# An Antibody Meets a Small Helical Protein

Let's begin with an aspartate. It sits at the end of a helix in our target, a DUF1858 domain-containing protein from Aquificaceae, and the polar side chains of our starting antibody's VH domain crowd around it. Next door, VL lies across a mostly hydrophobic surface.

Our target: MAAVMRFSEDMPLTTLLEIAPECEEILMNYGLKKIKEDGVYEIVVPRLTIKGFITLMNLKEEQKEELVSKLEEIYNKKLSGG

Our starting Fv: VH: EVQLVESGGGLVQPGGSLRLSCAASGYTISDSNMNWVRQAPGKGLEWVGRINAETGSTQYSGKFKGRFTISADTSKNTAYLQMNSLRAEDTAVYYCARGNYKGFFALDVWGQGTLVTVSS VL: DIQMTQSPSSLSASVGDRVTITCRSSQSALQEVFDPLLEWYQQKPGKAPKLLIYKASSLQSGVPSRFSGSGSGTDFTLTISSLQPEDFATYYCFQFNINSSTFGQGTKVEIK

Predicted complex (target, then binder):
């Protein structure tokens, strides 16, 4: 099992998605859908942290705050067993 | 044995249009991106664009600015390059090349190329 | 769009020489997120290009070990440790990016 990590924007996307797969649908709404449609998901996603994704998608500060909040909520729920 | 075969090249006048084909065999094009790359006589390689044949999503070099369109027909296992408003500087050998096949992202299979000549 | 500049544009060398070719990418926002996927291709006259190096330094299967790649960020190098008769060709760097990809202008390696 992967070691328990506190939520962080420096977290690899692959680690986030392994622990909290529901986060993928959230990320789809913030730009990951285009990466998948372009056929480059397997190239791009393994190389990104959450912060890297935010930068790559050029998210505005409001969008960044919204995304991080949604991801953190889901992730912390997984860590608490529920 | 994976092969890509380009066709549809030829002589065309400035302002004309031409559609190139890239027929794939030995694999299913919806499993990859298909790239178009050109090379003017005596010049270097120039990336034109690519398509995810499964979804139809495309990316292009900004140099071509809407004059070229990449498409794919998965039932024919074939990708296309539609070239419009052709100019003399579009004279080149046009290659197709497979990329991002089953996680391998380099351009690992290339066709032989087809020559497009744009001349008065 | 990202520009890729190779140096030199051409060179003359003898069999057995060590050859070094460089490739520099222009700055872009994508370089700040992750290293670009940089590849090296060899092309002989009348032939399609052939992949030599991917991910800047990984040797493609079937490519002789005298070929090596290095570099990161914006500066990359292809090295041929001991040039062979079959290595006289034109070499291209290529950068994959999610919105666009770009070849360098090429380096022609000629027999001295």
């Amino acid at each position: 099992m992967a070691a328990v990590m506190r939520f962080s924007e420096d977290m690899p996307l692959t680690t986030l998605l392994e622990i909290a797969p529901e986060c993928e649908e959230i990320l789809m709404n913030y730009g990951l859908k285009k990466i998948k449609e372009d056929g480059v998901y397997e190239i791009v996603v393994p190389r990104l942290t959450i912060k890297g994704f935010i930068t790559l998608m050029n998210l505005k500060e409001e969008q960044k705050e919204e995304l991080v909040s949604k991801l953190e909520e889901i992730y912390n729920k997984k860590l608490s067993g529920g | 044995e994976v092969q890509l075969v380009e066709s549809g090249g030829g002589l065309v006048q400035p302002g004309g249009s031409l559609r190139l084909s890239c027929a794939a065999s030995g694999y299913t094009i919806s499993d990859s991106n298909m790239n178009w790359v050109r090379q003017a006589p005596g010049k270097g390689l120039e990336w034109v664009g690519r398509i995810n044949a499964e979804t139809g999503s495309t990316q292009y070099s900004g140099k071509f600015k809407g004059r070229f369109t990449i498409s794919a027909d998965t039932s024919k296992n074939t990708a296309y390059l539609q070239m419009n408003s052709l100019r003399a500087e579009d004279t080149a050998v046009y290659y197709c090349a497979r990329g991002n096949y089953k996680g391998f992202f380099a351009l690992d299979v290339w066709g032989q190329g087809t020559l497009v000549t744009v001349s008065s | 769009d990202i520009q890729m500049t190779q140096s030199p544009s051409s060179l003359s060398a003898s069999v057995g020489d060590r050859v070094t070719i460089t490739c520099r990418s222009s700055q872009s926002a994508l370089q700040e997120v992750f290293d670009p996927l940089l590849e090296w291709y060899q092309q002989k006259p009348g032939k399609a290009p052939k992949l030599l190096i991917y991910k800047a330094s990984s040797l493609q299967s079937g490519v002789p070990s005298r070929f090596s790649g290095s570099g990161s960020g914006t500066d990359f190098t292809l090295t041929i440790s001991s040039l062979q008769p079959e290595d006289f060709a034109t070499y291209y760097c290529f950068q994959f990016n999610i919105n666009s990809s770009t070849f360098g202008q090429g380096t022609k390696v000629e027999i001295k």

Every structure here is a computer prediction, and every outcome is calculated from the modelled interface rather than measured. Numbering is sequential along each chain; antibody residues carry the label VH or VL, and the rest belong to the target. Each round edits the best design so far, which we call the baseline.

## Around Asp38 and Leu56

Round 1 pairs VH p.Asn33Trp with VH p.Gly56Phe. The asparagine, in CDR-H1, hydrogen-bonds to the backbone of our aspartate, Asp38; the glycine, in CDR-H2, has no regular partner. The pair is predicted to destabilize the complex severely, and no reliable pose emerges. Two new aromatic side chains may crowd this polar corner, though we cannot separate their effects.

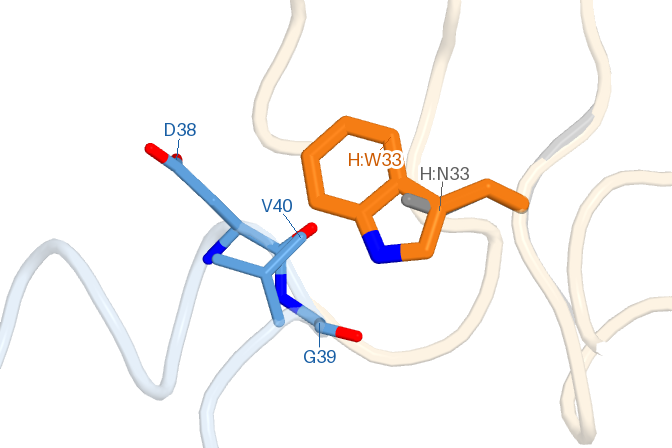
VH p.Asn33Trp overlaid on the baseline pose, with the old side chain gray, the new one orange, and target Asp38, Gly39 and Val40 blue. The close-ups each come from a single predicted structure, whose polar contacts are dashed; the text goes by what most predictions agree on, which may be fewer bonds.

Round 2 takes us to CDR-L3 with VL p.Ile98Phe, where the isoleucine rests against Leu56. The modelled interaction gets much weaker. The antibody can no longer be placed with confidence, perhaps because a rigid ring does not fit where the branched side chain does.

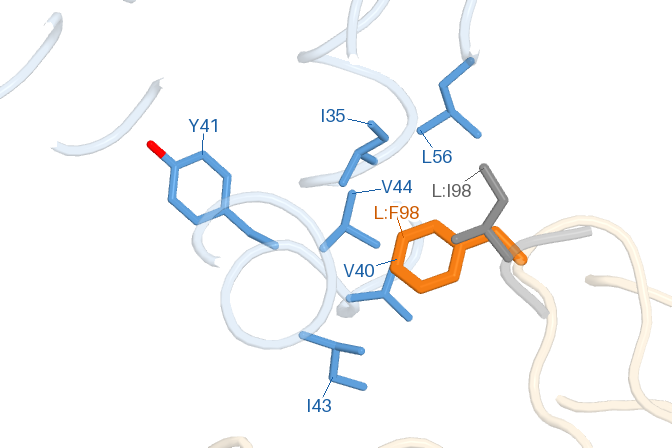
VL p.Ile98Phe overlaid on the baseline pose, near target Ile35, Val40, Val44 and Leu56.

Round 3 is VH p.Ser57Lys, replacing a CDR-H2 serine that hydrogen-bonds to Asp38. We expect a far weaker binder, with no dependable pose. Lysine complements the nearby acids in charge, but it is probably too long to stand in for a small hydroxyl.

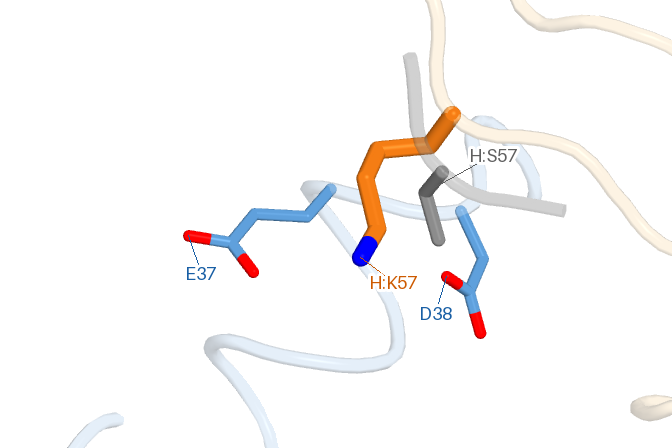
VH p.Ser57Lys beside target Glu37 and Asp38.

## CDR-L1 and the polar face of CDR-H2

Round 4, still on the starting design, makes two CDR-L1 edits, VL p.Leu30Ile and VL p.Pro36Asp. The leucine only grazes Leu56, and the proline makes no consistent contact. Together they are predicted to stabilize the complex, and both enter the baseline.

VL Ile30 now packs against Leu56, and VL Asp36 forms a salt bridge with Arg47. VL Val33 also trades Gly52 and Thr55 for Arg47. The charge pair is an attractive explanation, although the packing changes at the same time.

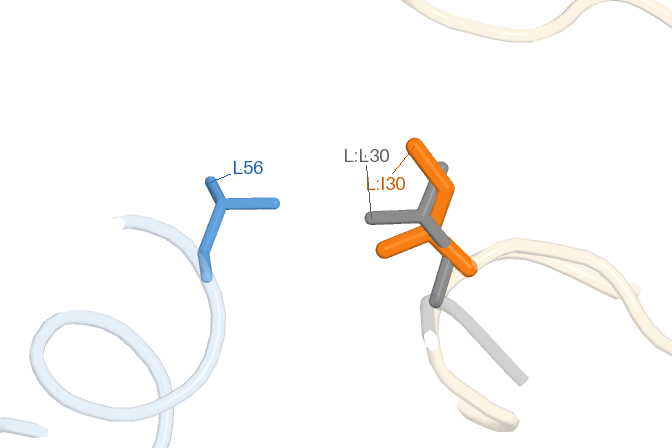
VL p.Leu30Ile next to target Leu56.

Round 5 combines VH p.Ser57Gln with VL p.Leu37Arg. The serine touches Glu37 and bonds to Asp38, while the leucine lies against Ile43 and Arg47. The modelled interaction weakens sharply, leaving the pose uncertain. Either edit could be responsible: glutamine lengthens a short side chain, and arginine puts a positive charge beside Arg47.

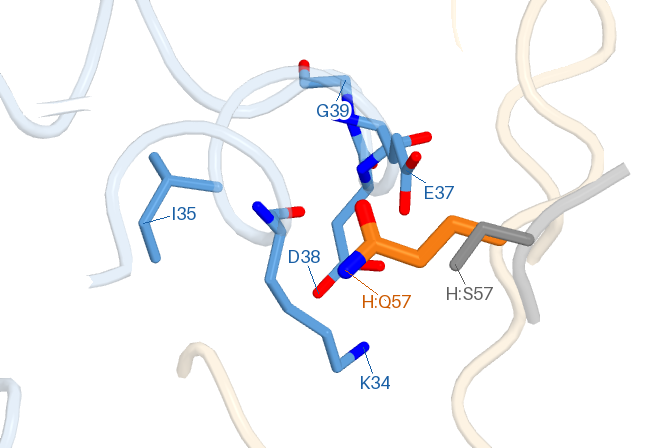
VH p.Ser57Gln overlaid on the baseline pose, near target Lys34, Glu37 and Asp38.

In round 6, VH p.Asn52Asp alters a CDR-H2 asparagine that hydrogen-bonds to the Glu37 backbone and touches Asp38 and Gly39. This is predicted to destabilize the complex greatly. We have no trustworthy pose, but the chemistry is suggestive. Aspartate keeps the shape, gives up the amide's hydrogen-bond donor, and brings negative charge to an already acidic patch.

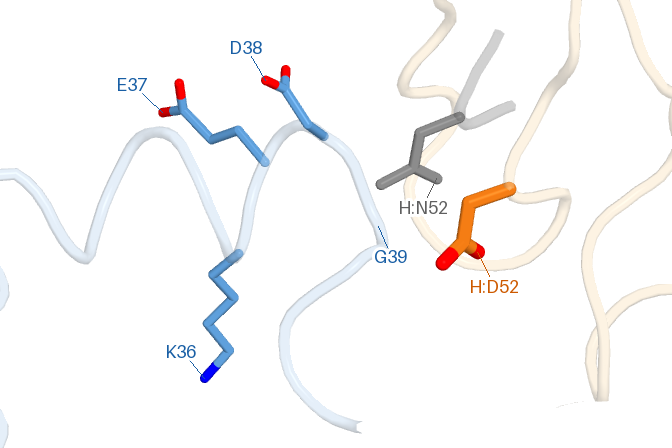
VH p.Asn52Asp beside target Lys36, Glu37, Asp38 and Gly39.

Round 7 brings VH p.Gly103Leu and VL p.Asp36Glu. The glycine, in CDR-H3, brushes Glu42, and the aspartate holds the salt bridge to Arg47. The variant is expected to be a much weaker binder, and its placement is unresolved. Since the charge is preserved, we might suspect glutamate's extra reach, or a CDR-H3 loop that needs glycine's flexibility.

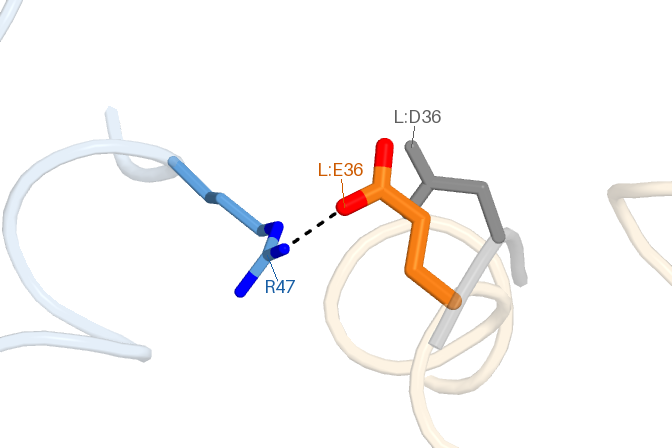
VL p.Asp36Glu with target Arg47.

Round 8 tries VL p.Gln31Leu with VL p.Asp36Gly. The glutamine bonds to the Gly52 backbone and leans on Thr55; the aspartate pairs with Arg47. The modelled interaction becomes far weaker. Neither replacement keeps a steady contact, and VL Phe34 loses Arg47, although VL Val33 picks up Leu48. Removing polar anchors from both positions probably loosens CDR-L1.

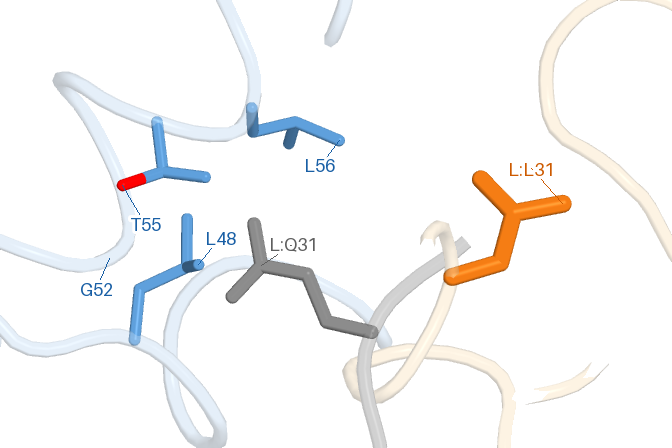
VL p.Gln31Leu near target Leu48, Gly52, Thr55 and Leu56.

Round 9 is VL p.Leu37Pro, at the leucine that meets Ile43 and Arg47. A large destabilization is predicted, with no convincing pose. Proline offers less hydrophobic reach and restricts the backbone, so it may disturb the neighbouring salt bridge as well as the packing.

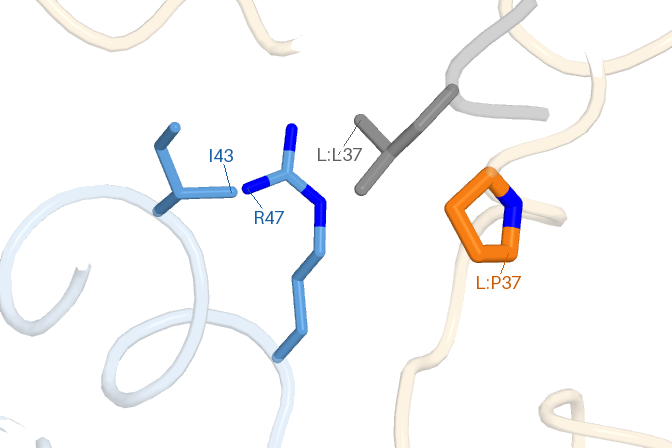
VL p.Leu37Pro beside target Ile43 and Arg47.

Round 10 changes only the salt-bridge partner of Arg47, through VL p.Asp36Ile. We expect a much weaker binder, and the model settles on no clear pose. Losing the charge is a likely cause. Yet the original proline is uncharged and does support a pose, so isoleucine's branched bulk may matter too.

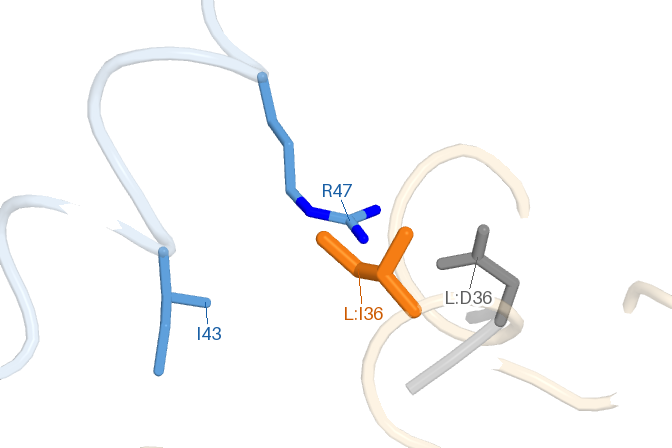
VL p.Asp36Ile overlaid on the baseline pose, with target Ile43 and Arg47.

## The CDR3 loops and the hydrophobic surface

Round 11 applies VL p.Ile30Leu and VL p.Asn99Phe to the round 4 baseline. The isoleucine contacts Leu56, while the asparagine, in CDR-L3, has no lasting partner. The modelled interaction gets stronger, and we carry both edits forward.

The restored VL Leu30 touches Thr55 and Leu56, and VL Phe99 settles against Ile35, Leu56 and Met57. Across the interface, VH Ser57 and the backbone of VH Thr58 gain hydrogen bonds to Lys34. The ring plausibly helps by covering hydrophobic surface, though it is not tested alone.

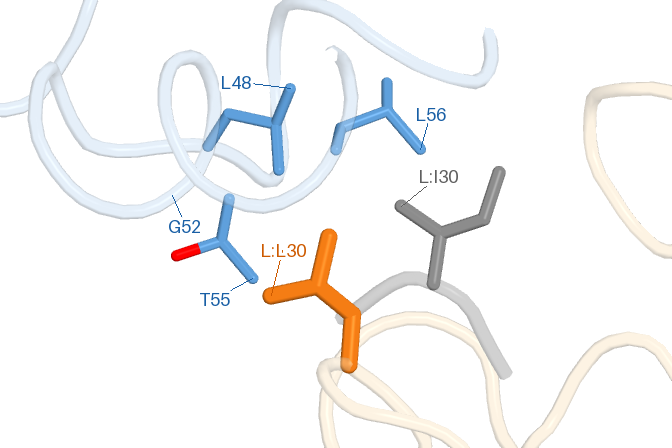
VL p.Ile30Leu, with the earlier antibody overlaid on the new pose, near target Leu48, Gly52, Thr55 and Leu56.

Round 12 is VH p.Phe105Leu, at a CDR-H3 ring resting on Ile43. The edit is predicted to stabilize the complex, so it joins the baseline. Leucine still meets Ile43, while VL Leu37 loses its own contact with that residue. The contacts do not explain the gain; a smaller hydrophobic side chain may simply fit more comfortably.

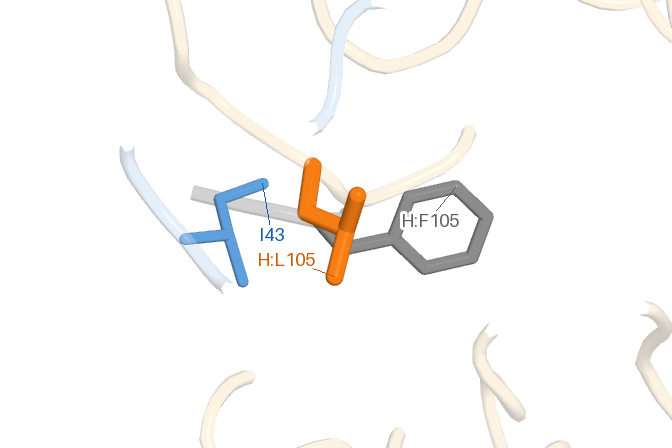
VH p.Phe105Leu next to target Ile43.

Round 13 pairs VH p.Leu105Lys with VL p.Phe99Leu. In this baseline the leucine sits on Ile43, and the phenylalanine on Leu56 and Met57. The result is expected to be a weaker binder.

The pose shifts: the lysine only skims Ile43, and VL Leu99 finds no steady partner. CDR-H2 loses its bonds to Lys34, while VH Tyr101 gains contact with Gly39 and Val40. Both edits seem to give up hydrophobic packing, one by adding charge and the other by shrinking.

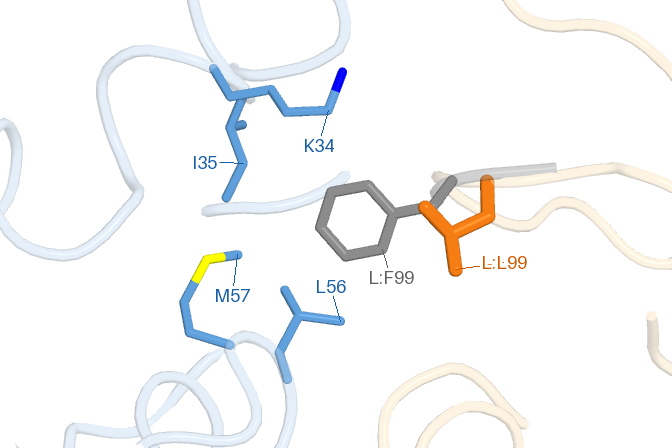
VL p.Phe99Leu near target Lys34, Ile35, Leu56 and Met57.

## The charged residues, from Lys34 to Arg47

Round 14 introduces VH p.Ser57Trp and VH p.Leu105Pro. The serine bonds to Lys34 and Asp38 and touches Glu37; the leucine contacts Ile43. The modelled interaction gets far weaker.

Tryptophan lies against Lys34 and Glu37 without the serine's hydrogen bonds, while proline still reaches Ile43. VH Thr58 and VH Gln59 lose their bonds too, and a new salt bridge from VH Arg50 to Asp38 apparently cannot compensate. This suggests a disrupted CDR-H2 network, though proline may also strain CDR-H3.

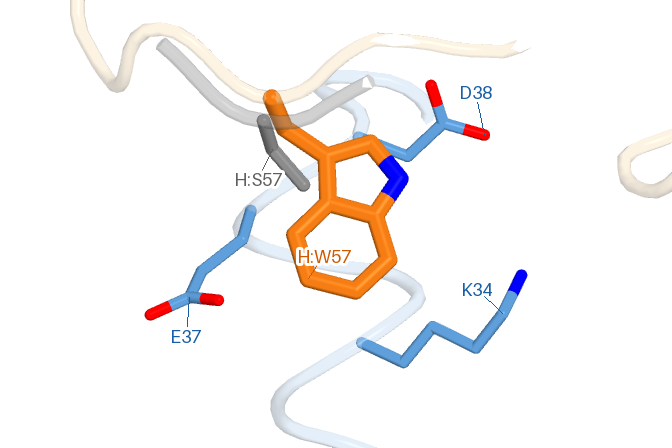
VH p.Ser57Trp beside target Lys34, Glu37 and Asp38.

Round 15 combines VH p.Asn52Gly and VL p.Ala29Ile. The asparagine bonds to the Glu37 backbone and touches Asp38; the alanine, in CDR-L1, just reaches Thr55. These edits are predicted to destabilize the complex markedly. Neither new residue holds a contact, and VH Gln59 stops packing against Asp38. As in round 6, the missing amide is a plausible cause, although here the second edit may contribute.

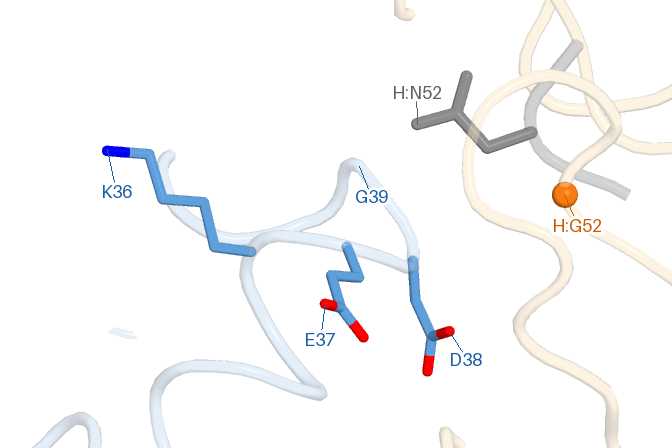
VH p.Asn52Gly with target Lys36, Glu37, Asp38 and Gly39.

Round 16 tests VH p.Ser57Gln with VL p.Phe96Tyr. The serine links Lys34 and Asp38, and the phenylalanine, in CDR-L3, rests on Val40. A far weaker binder is expected.

Tyrosine keeps Val40 and adds a hydrogen bond to Asp38, which also gains a salt bridge from VH Arg50. But the glutamine merely touches Glu37 and Asp38, and the bonds from VH Thr58 and VH Gln59 disappear again. The new polar contacts seem to be worth less than the network they replace.

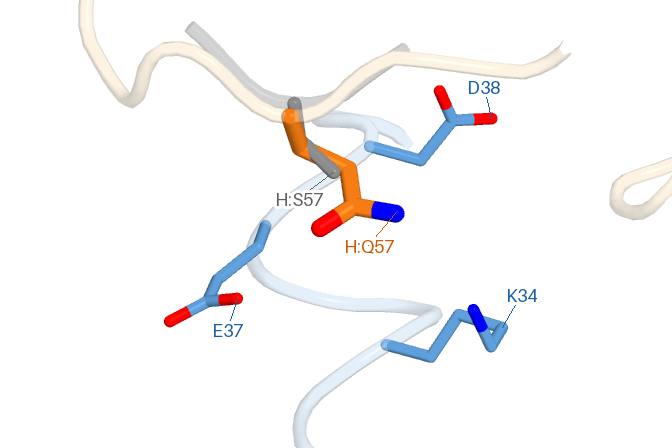
VH p.Ser57Gln near target Lys34, Glu37 and Asp38.

Round 17 makes VL p.Asp36Tyr and VL p.Phe99Tyr. The aspartate pairs with Arg47, and the phenylalanine covers Leu56 and Met57. The modelled interaction weakens greatly.

VL Tyr36 packs against Ile43 and Arg47 with no salt bridge, and VL Tyr99 contacts Lys34 instead of the hydrophobic patch. VL Val33 loses its backbone bond to Arg47, and VL Phe34 lets go of Val44 and Arg47. The lost charge and a hydroxyl that is costly to bury could both play a part.

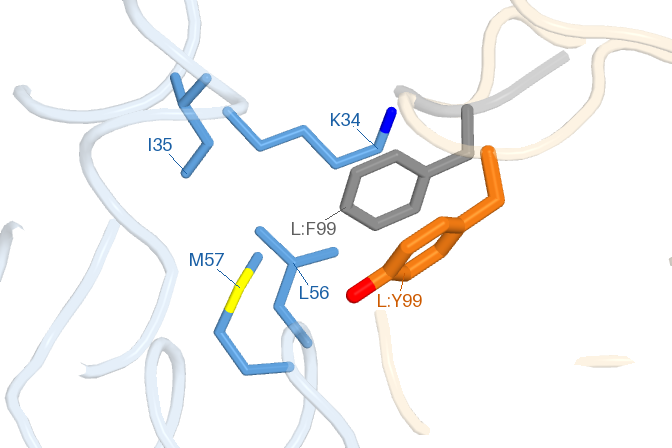
VL p.Phe99Tyr with target Lys34, Ile35, Leu56 and Met57.

## The whole interface

Our best design is the baseline from round 12, carrying VH p.Phe105Leu, VL p.Pro36Asp and VL p.Asn99Phe. Its interface is confidently modelled, and it is expected to be a much stronger binder than the starting antibody.

Its sequence: VH: EVQLVESGGGLVQPGGSLRLSCAASGYTISDSNMNWVRQAPGKGLEWVGRINAETGSTQYSGKFKGRFTISADTSKNTAYLQMNSLRAEDTAVYYCARGNYKGFLALDVWGQGTLVTVSS VL: DIQMTQSPSSLSASVGDRVTITCRSSQSALQEVFDDLLEWYQQKPGKAPKLLIYKASSLQSGVPSRFSGSGSGTDFTLTISSLQPEDFATYYCFQFNIFSSTFGQGTKVEIK

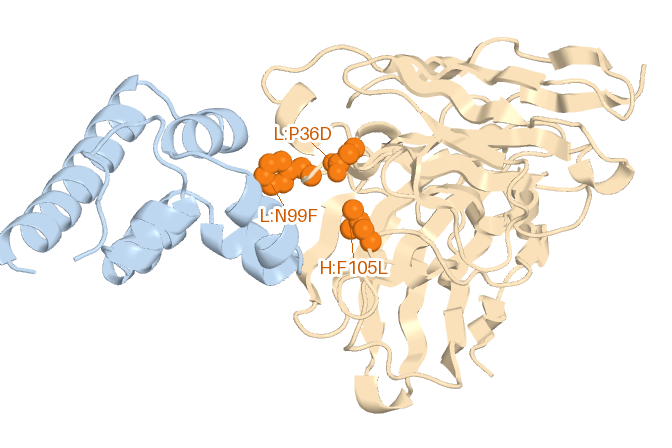
The whole complex, with the target pale blue, the antibody pale orange, and side chains that differ from the start as orange spheres.

So what does this target want? Around Lys34, Glu37 and Asp38, the predictions favor neutral hydrogen-bonding groups: the amide of VH Asn52 and the small hydroxyl of VH Ser57, supported by VH Thr55, VH Gln59 and the VH Thr58 backbone. At Arg47 they favor a short acid, VL Asp36, with VL Val33, VL Phe34 and VL Leu37 packed around the arginine.

On the hydrophobic surface, they favor carefully sized nonpolar side chains: VH Leu105 on Ile43, VL Phe96 on Val40, VL Ile98 on Val44 and Leu56, and VL Phe99 on Leu56 and Met57.

The clearest things to avoid come from single edits: lysine at VH 57, aspartate at VH 52, isoleucine at VL 36, proline at VL 37 and phenylalanine at VL 98. Paired edits also caution against other large residues at VH 57 and other replacements for VL Asp36. Overall, the predictions favor adding contacts from idle positions while leaving the CDR-H2 hydrogen bonds intact.